A helical minibinder against a SnoaL-like protein

A site that mixes hydrophobic side chains with arginines and lysines poses a double problem: a partner has to cover the nonpolar surface while leaving each charge access to water or a polar neighbour. The target here, a SnoaL-like domain-containing protein from Nocardiaceae, presents such a mixture to a 64-residue minibinder. Nothing is measured in the laboratory; every structure and every effect is a computed prediction.

Target sequence, possibly a single domain of the protein: MDEYASISQFISRAVYGMDHQRADIVLEAWAEDGHFTFNLDGAELRRAEGRETIVGRLSAGWAKPIGTSRHIVTNLWVEEVDDVSAVAVYYLTLASGRAQPPAIRATGCYRDRLVRHGETWRWQERTLELDGPL

Starting binder: PSLFDFDLDDPDERALRDLIRLYARSGGESVEEVEEEVEEIFEENPDDSVDDILWLIATIFVLR

Predicted starting complex, target first:
């Protein structure tokens, strides 16, 4: 599997894990010392360090009885790749079936630093830039 | 002054305002309806830090 395909496969499976509340898949996707930051219009909203903290934060909302979300990721390109790591950039369209009709909740851009792990990848760092209302 | 009379020089209050506006923009809910949901989250978690509650709001509204 070429580098683009393996990175795309990794990201697609990992966001499937989020959408389907698969803690096993999501834990597997993060490097132990990973970093997650998300920003709104360039200003930092929250950040977390460490796989256990990141997954704990991300999964805390799974208990709420809100409808299904879909992380629709598109326009992936690989900015850097070498023997140990890669940088991938792609768009997020977050959709929700809770709204009637279903609605786009947010748009944004991910920039991921990935590290190689066996035949796949782990998130070393993710930065999500969310687009806010002006 | 309500919970939602934000001091926008405070990063946490700015983050809260922005999360509320982001969620209200995308749904069929008004800002007031979203603010009521946020109040319930604070009331349900009286011993949690602001950081913990902001993370919970972010994950409920955007990241899950």
């Amino acid at each position: 599997m070429d580098e683009y395909a393996s990175i795309s496969q990794f990201i697609s499976r990992a966001v499937y894990g989020m959408d389907h509340q698969r803690a096993d898949i999501v834990l597997e996707a993060w490097a132990e010392d990973g970093h997650f930051t998300f920003n709104l219009d360039g200003a930092e909203l929250r950040r977390a360090e460490g796989r256990e903290t990141i997954v704990g934060r991300l999964s805390a909302g799974w208990a709420k009885p809100i409808g299904t979300s879909r992380h629709i990721v598109t326009n992936l390109w690989v900015e850097e790749v070498d023997d140990v790591s890669a940088v991938a950039v792609y768009y997020l369209t977050l959709a929700s079936g809770r709204a009637q009709p279903p609605a786009i909740r947010a748009t944004g851009c991910y920039r991921d630093r990935l590290v190689r792990h066996g035949e796949t990848w782990r998130w070393q760092e993710r930065t999500l830039e969310l687009d806010g209302p002006l | 002054p309500s919970l939602f009379d934000f001091d926008l020089d405070d990063p946490d209050e700015r983050a809260l305002r922005d999360l509320i506006r982001l969620y209200a923009r995308s749904g069929g809910e008004s800002v007031e309806e979203v603010e009521e949901e946020v109040e319930e989250i604070f009331e349900e978690n009286p011993d949690d830090s602001v950081d913990d509650i902001l993370w919970l709001i972010a994950t409920i509204f955007v990241l899950r």

Each variant is made from, and compared with, the best design so far, called the reference. Substitutions come in groups, so their individual roles can only be inferred.

A15E, L54S and L63Q together: by prediction, probably a far worse binder. In the reference, binder Leu54 lies against target Arg46, Leu63 against target Phe38 and Leu58, and Ala15 grazes target Leu45. The variant cannot be placed reliably, so its contacts are unknown. Exchanging two leucines of the third helix for polar residues plausibly sacrifices hydrophobic burial.

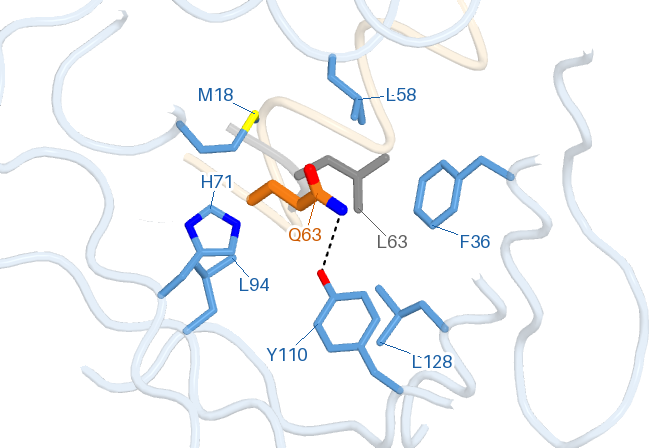
L63Q among target Phe36, Leu58 and His71, with the old side chain gray, the new one orange and target residues blue. In every panel, a dashed line is a polar contact in that particular model; the discussion ignores those that don't recur across predictions.

The D12E, L54F form is predicted to grip the target about as tightly as the reference. Binder Glu12 preserves the aspartate's salt bridge to target Arg46, and Phe54 adds target Leu45 to the leucine's contact with Arg46. Binder Trp55 and Ala58, however, lose their packing against target Phe38. Gains and losses may cancel, and neither substitution is kept.

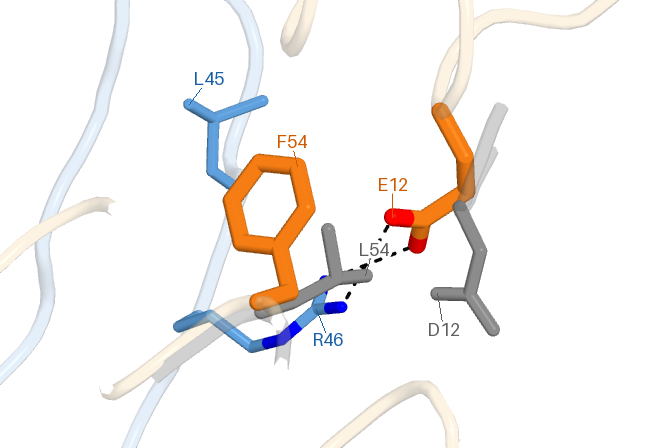
L54F and D12E beside target Leu45 and Arg46.

Taken as a whole, the E29D, E44P, R64K variant may well bind less tightly, the model suggests. In the reference, binder Glu29 and Glu44 pair with target Arg98 and Lys64 respectively, while binder Arg64 hydrogen-bonds to the backbone of target Gly61 and Lys64. No dependable arrangement emerges for the variant. Any of the changes could contribute: aspartate shortens the reach, proline removes a charge and can disrupt a helix, and lysine lacks arginine's broad array of donors.

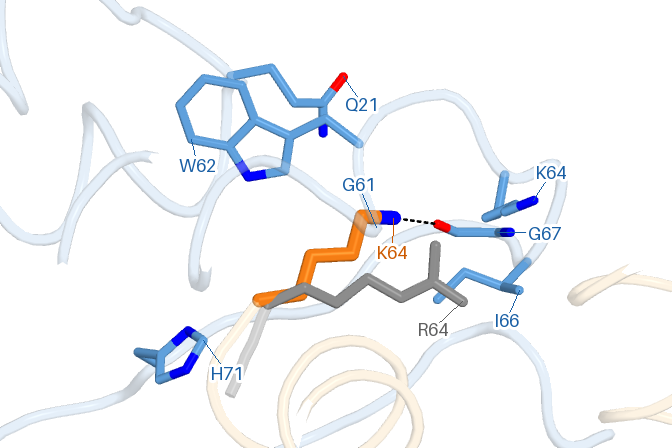
R64K near target Gly61, Lys64 and Ile66.

Per the model, binding after S26T and D51Y moves downward. Binder Asp51 ordinarily forms salt bridges with target Arg46 and Arg57, and Ser26 hydrogen-bonds to the backbone of target Arg105. The new geometry is uncertain. A neutral tyrosine cannot balance the arginines' charge, which is one likely cost, although threonine's extra methyl group may also matter.

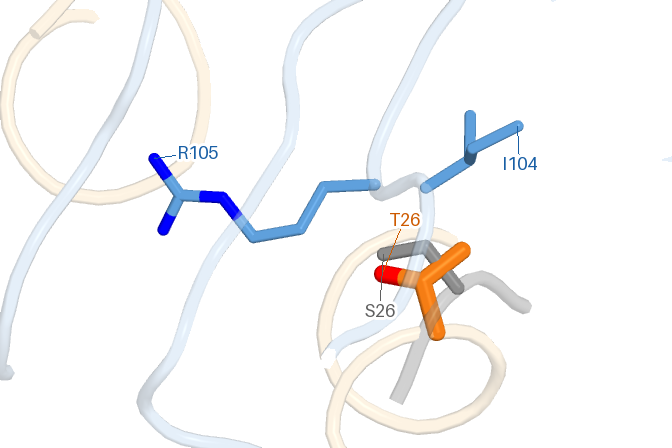
S26T beside target Ile104 and Arg105.

Once L54W and T59N are in the sequence, affinity is expected to be much lower. Binder Leu54 and Thr59 rest on target Arg46 and Leu58 in the reference, but the variant yields no trustworthy complex. Position 54 has already accommodated phenylalanine, so an aromatic ring as such seems acceptable. The larger indole may fit poorly, or asparagine may be too polar a neighbour for the target's leucine.

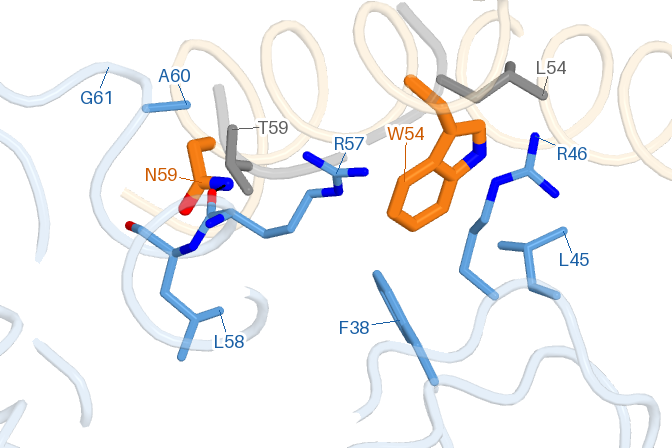
T59N and L54W with target Arg46, Arg57 and Leu58.

R25E with E44P: probably a much weaker binder, as computed. Binder Arg25 normally donates a hydrogen bond to the backbone of target Asp131 and leans on target Pro133. Glutamate cannot donate that bond, while proline removes the acid paired with target Lys64 and may distort the binder's second helix. With the variant's placement unresolved, both explanations remain conjecture.

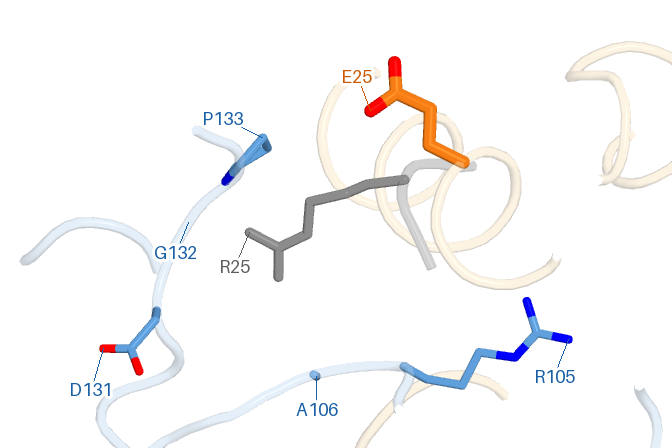
R25E near target Asp131, Gly132 and Pro133.

The E44A, L63A form is modelled as gripping the target less tightly. Binder Ala44 loses the salt bridge to target Lys64. Where Leu63 fits against target Phe38 and Leu58, Ala63 only brushes target Met18, Leu58 and His71. Neighbouring binder Val62 gains contact with target Phe38 and Leu94, but a methyl group at position 63 probably leaves this hydrophobic pocket underfilled.

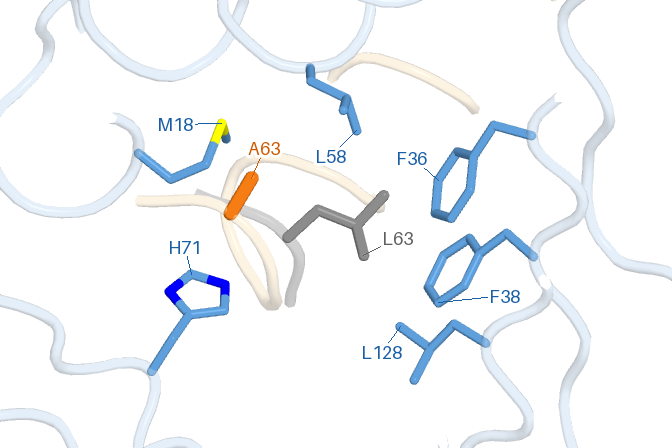
L63A among target Met18, Phe38, Leu58 and His71.

Taken as a pair, L22F and R25W may well tighten binding, according to the prediction. Binder Leu22 only skims target Leu130 and Asp131, whereas Phe22 settles against target Leu40 and Leu130. Binder Trp25 gives up the arginine's hydrogen bond and lies on target Gly132 and Pro133. Glycine and proline offer a good surface for a flat ring, so the gain plausibly reflects broader nonpolar contact by the first helix. Both substitutions pass into the new reference.

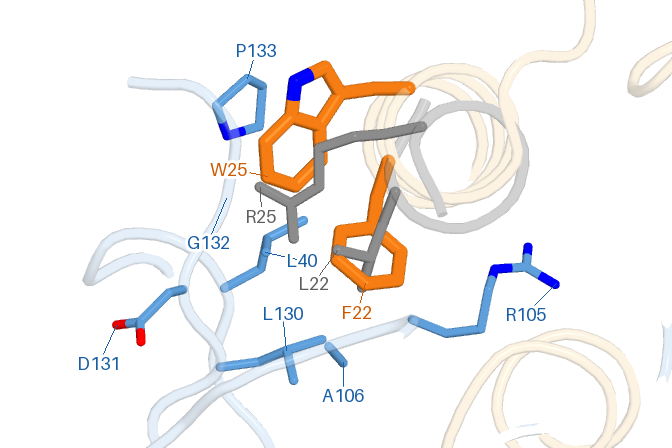
L22F and R25W with target Leu40, Leu130, Gly132 and Pro133.

Modelled binding after D18E, L54H and I60V falls steeply against this reference. Binder Glu18, like the aspartate, scarcely reaches target Leu40 and Leu45. His54 retains only a trace of the leucine's contact with target Arg46, and Val60 loses the isoleucine's hold on target Lys64 and Ile66, merely grazing Gly61. Thinner packing along the third helix is the likeliest reading.

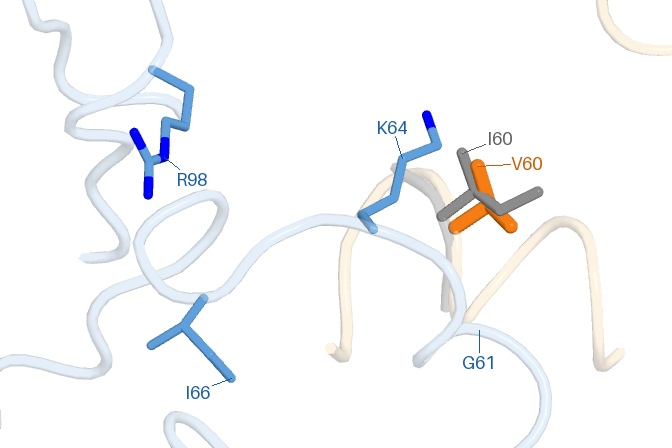
I60V near target Gly61, Lys64 and Ile66.

Once L19I, F22R and E44Q are present, predicted affinity is far lower. Binder Ile19 keeps the leucine's contact with target Leu45, but Gln44 loses the salt bridge to target Lys64. Binder Arg22 trades packing on target Leu40 and Leu130 for a hydrogen bond to the backbone of target Asp131, and binder Trp25 leaves target Gly132 and Pro133. The new polar bond appears poor compensation for the aromatic contacts.

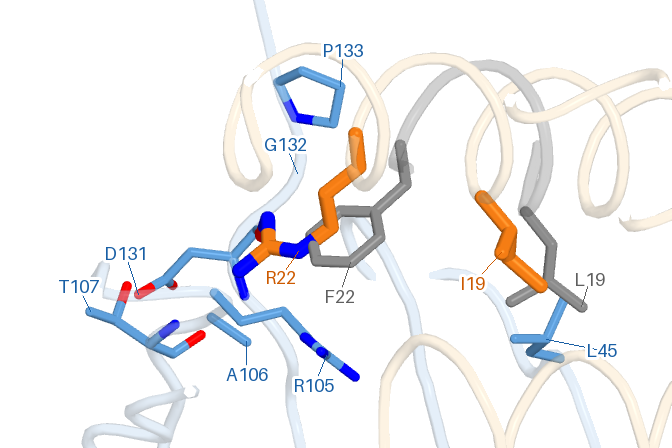
F22R and L19I with target Leu45, Asp131 and Pro133.

I60T with L63Y: probably a neutral change in predicted binding. Binder Thr60 gives up the contacts with target Lys64 and Ile66. Tyr63 lies against target Gly67 and Ser69, away from the leucine's place among target Phe36, Phe38 and Leu58. New contacts elsewhere, including binder Leu56 with target Lys64 and binder Phe61 with target Ala106, may offset these losses. The reference stands.

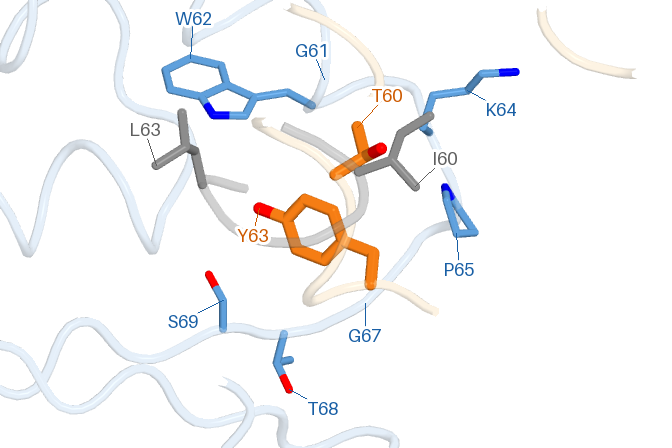
L63Y and I60T near target Gly61, Gly67 and Ser69, with the old binder laid onto the new pose.

The T59W, L63W form is predicted to hold the target far less tightly. Binder Trp59 keeps contact with target Leu58 and adds hydrogen bonds to the backbone of target Arg57 and Leu58. Trp63 meets target Ser69 and His71 but abandons the leucine's hydrophobic partners, while binder Leu56 and Val62 lose target Ala60 and Phe38 respectively. Together the indoles may be too bulky for the helix to seat well.

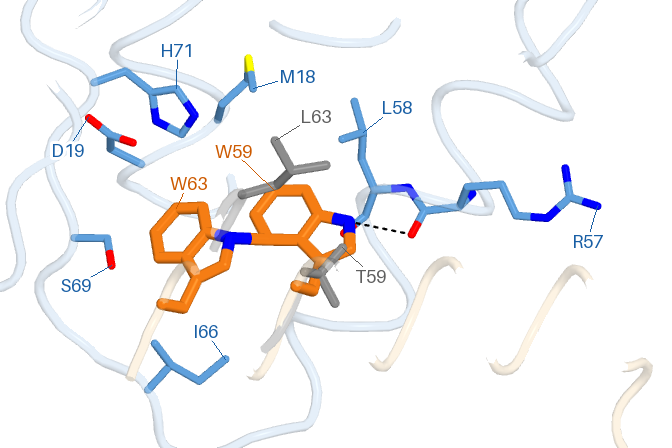
L63W and T59W near target Arg57, Leu58, Ser69 and His71, with the old binder superimposed on the new pose.

Taken together, A15L, Y23V and D52N may well weaken binding greatly, by the model's estimate. Binder Leu15 touches target Leu45, as the alanine does. Val23 loses the tyrosine's hydrogen bond and packing with target Arg98, and Asn52 reduces a salt bridge with target Arg57 to a hydrogen bond. Looser engagement of these arginines could explain the fall, though binder Leu19 also parts from target Leu45.

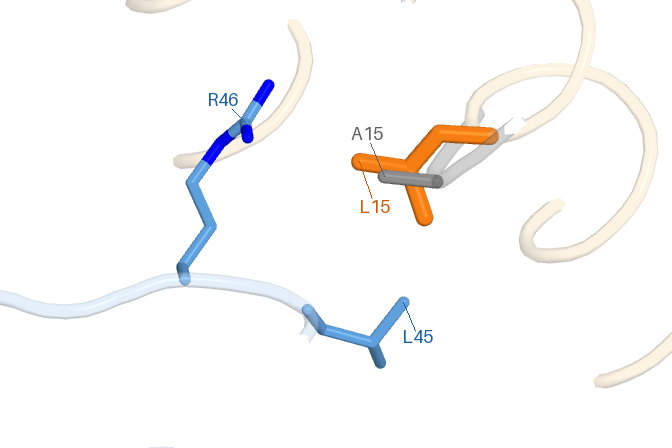
A15L beside target Leu45 and Arg46.

In the model, binding after S26Q, T59Q and I60F declines. The local contacts do not explain this: binder Gln26 hydrogen-bonds to the backbone of target Arg105, Gln59 adds bonds to the backbone of target Arg57 and Leu58, and Phe60 retains target Lys64 and Ile66. The cost may be indirect, since binder Leu63 loses its packing against target Phe36 and Leu58.

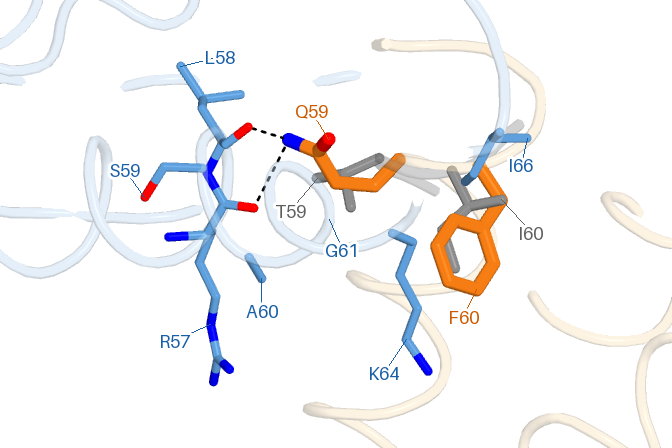
T59Q and I60F with target Arg57, Leu58, Lys64 and Ile66.

With D18M, A58F and L63Y in the sequence, affinity is expected to be higher. Binder Met18 replaces a marginally engaged acid with a flexible nonpolar chain lying on target Leu40, Ala43 and Leu45. Binder Phe58 extends the alanine's contact with target Phe38 to Leu45 and Arg46. Tyr63 now occupies the leucine's pocket, against target Phe38, Leu58, His71 and Leu128, and hydrogen-bonds to target His71 and Tyr110. A ring tipped with a hydroxyl seems suited to this mixed lining, although its different position alongside I60T suggests that the fit depends on its neighbours. All three substitutions are carried forward.

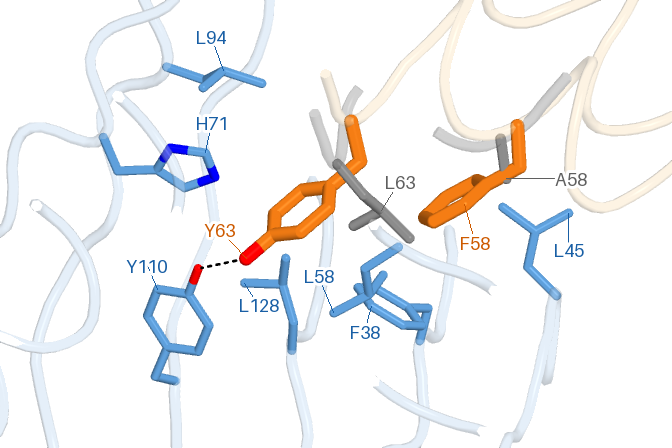
L63Y and A58F among target Phe38, Leu45, Leu58, His71 and Tyr110.

E13D, E29K and T59V: probably a better binder, as modelled. Binder positions 13 and 29 make no lasting target contact before or after. Val59 rests on target Leu58 as the threonine does, and binder Tyr63 gains a hydrogen bond from its backbone to target His71. Swapping a hydroxyl for a methyl preserves shape and may ease burial, but effects of the other substitutions on charge or folding cannot be excluded. This variant becomes the reference.

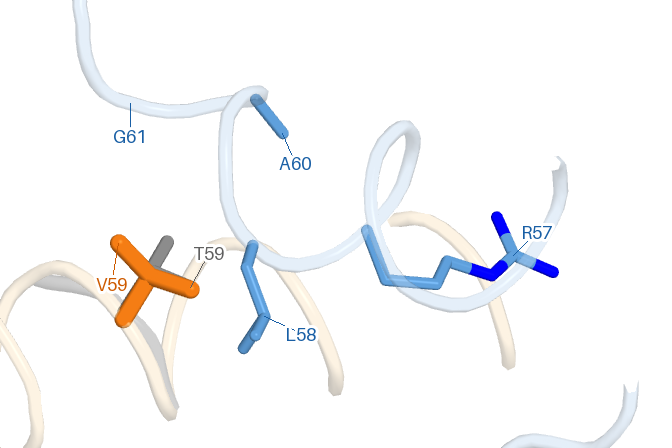
T59V beside target Arg57, Leu58, Ala60 and Gly61.

That reference is the best design overall, carrying E13D, D18M, L22F, R25W, E29K, A58F, T59V and L63Y. It is predicted to bind far better than the starting design, and its interface is modelled with confidence.

Final binder: PSLFDFDLDDPDDRALRMLIRFYAWSGGKSVEEVEEEVEEIFEENPDDSVDDILWLIFVIFVYR

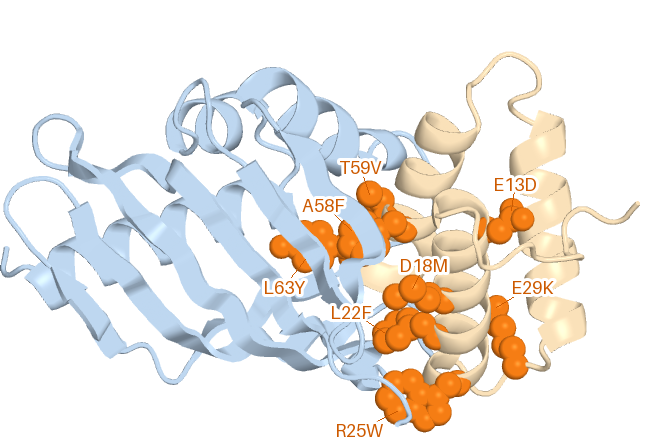
The whole final complex, with the target pale blue, the binder pale orange and side chains that differ from the start as orange spheres.

The predictions favor a binder whose third helix carries the core of the interface. Aromatic Trp55 and Phe58 cover the target around Phe38 and Arg46, and Tyr63 fills the pocket while bonding to target His71 and Tyr110. Binder position 59 does best with a compact nonpolar residue against target Leu58, supported by hydrophobic side chains at 54, 56, 60 and 62. At the ends of this stretch, binder Asp51 and Asp52 balance the target's arginines, and Arg64 bonds to its backbone. On the first helix, the favored set is nonpolar Met18 and Leu19 against target Leu45, with aromatic rings at 22 and 25 against target Leu40 and Pro133 respectively.

The poorer predictions, all from combined substitutions, counsel against polar residues or tryptophan at binder position 54, amides or tryptophan at 59, and alanine, glutamine or tryptophan at 63. They also disfavor arginine at 22, valine at 23, glutamate at 25, and loss of the acids at 44, 51 or 52. New hydrogen bonds appear most useful here when the surrounding hydrophobic packing is preserved.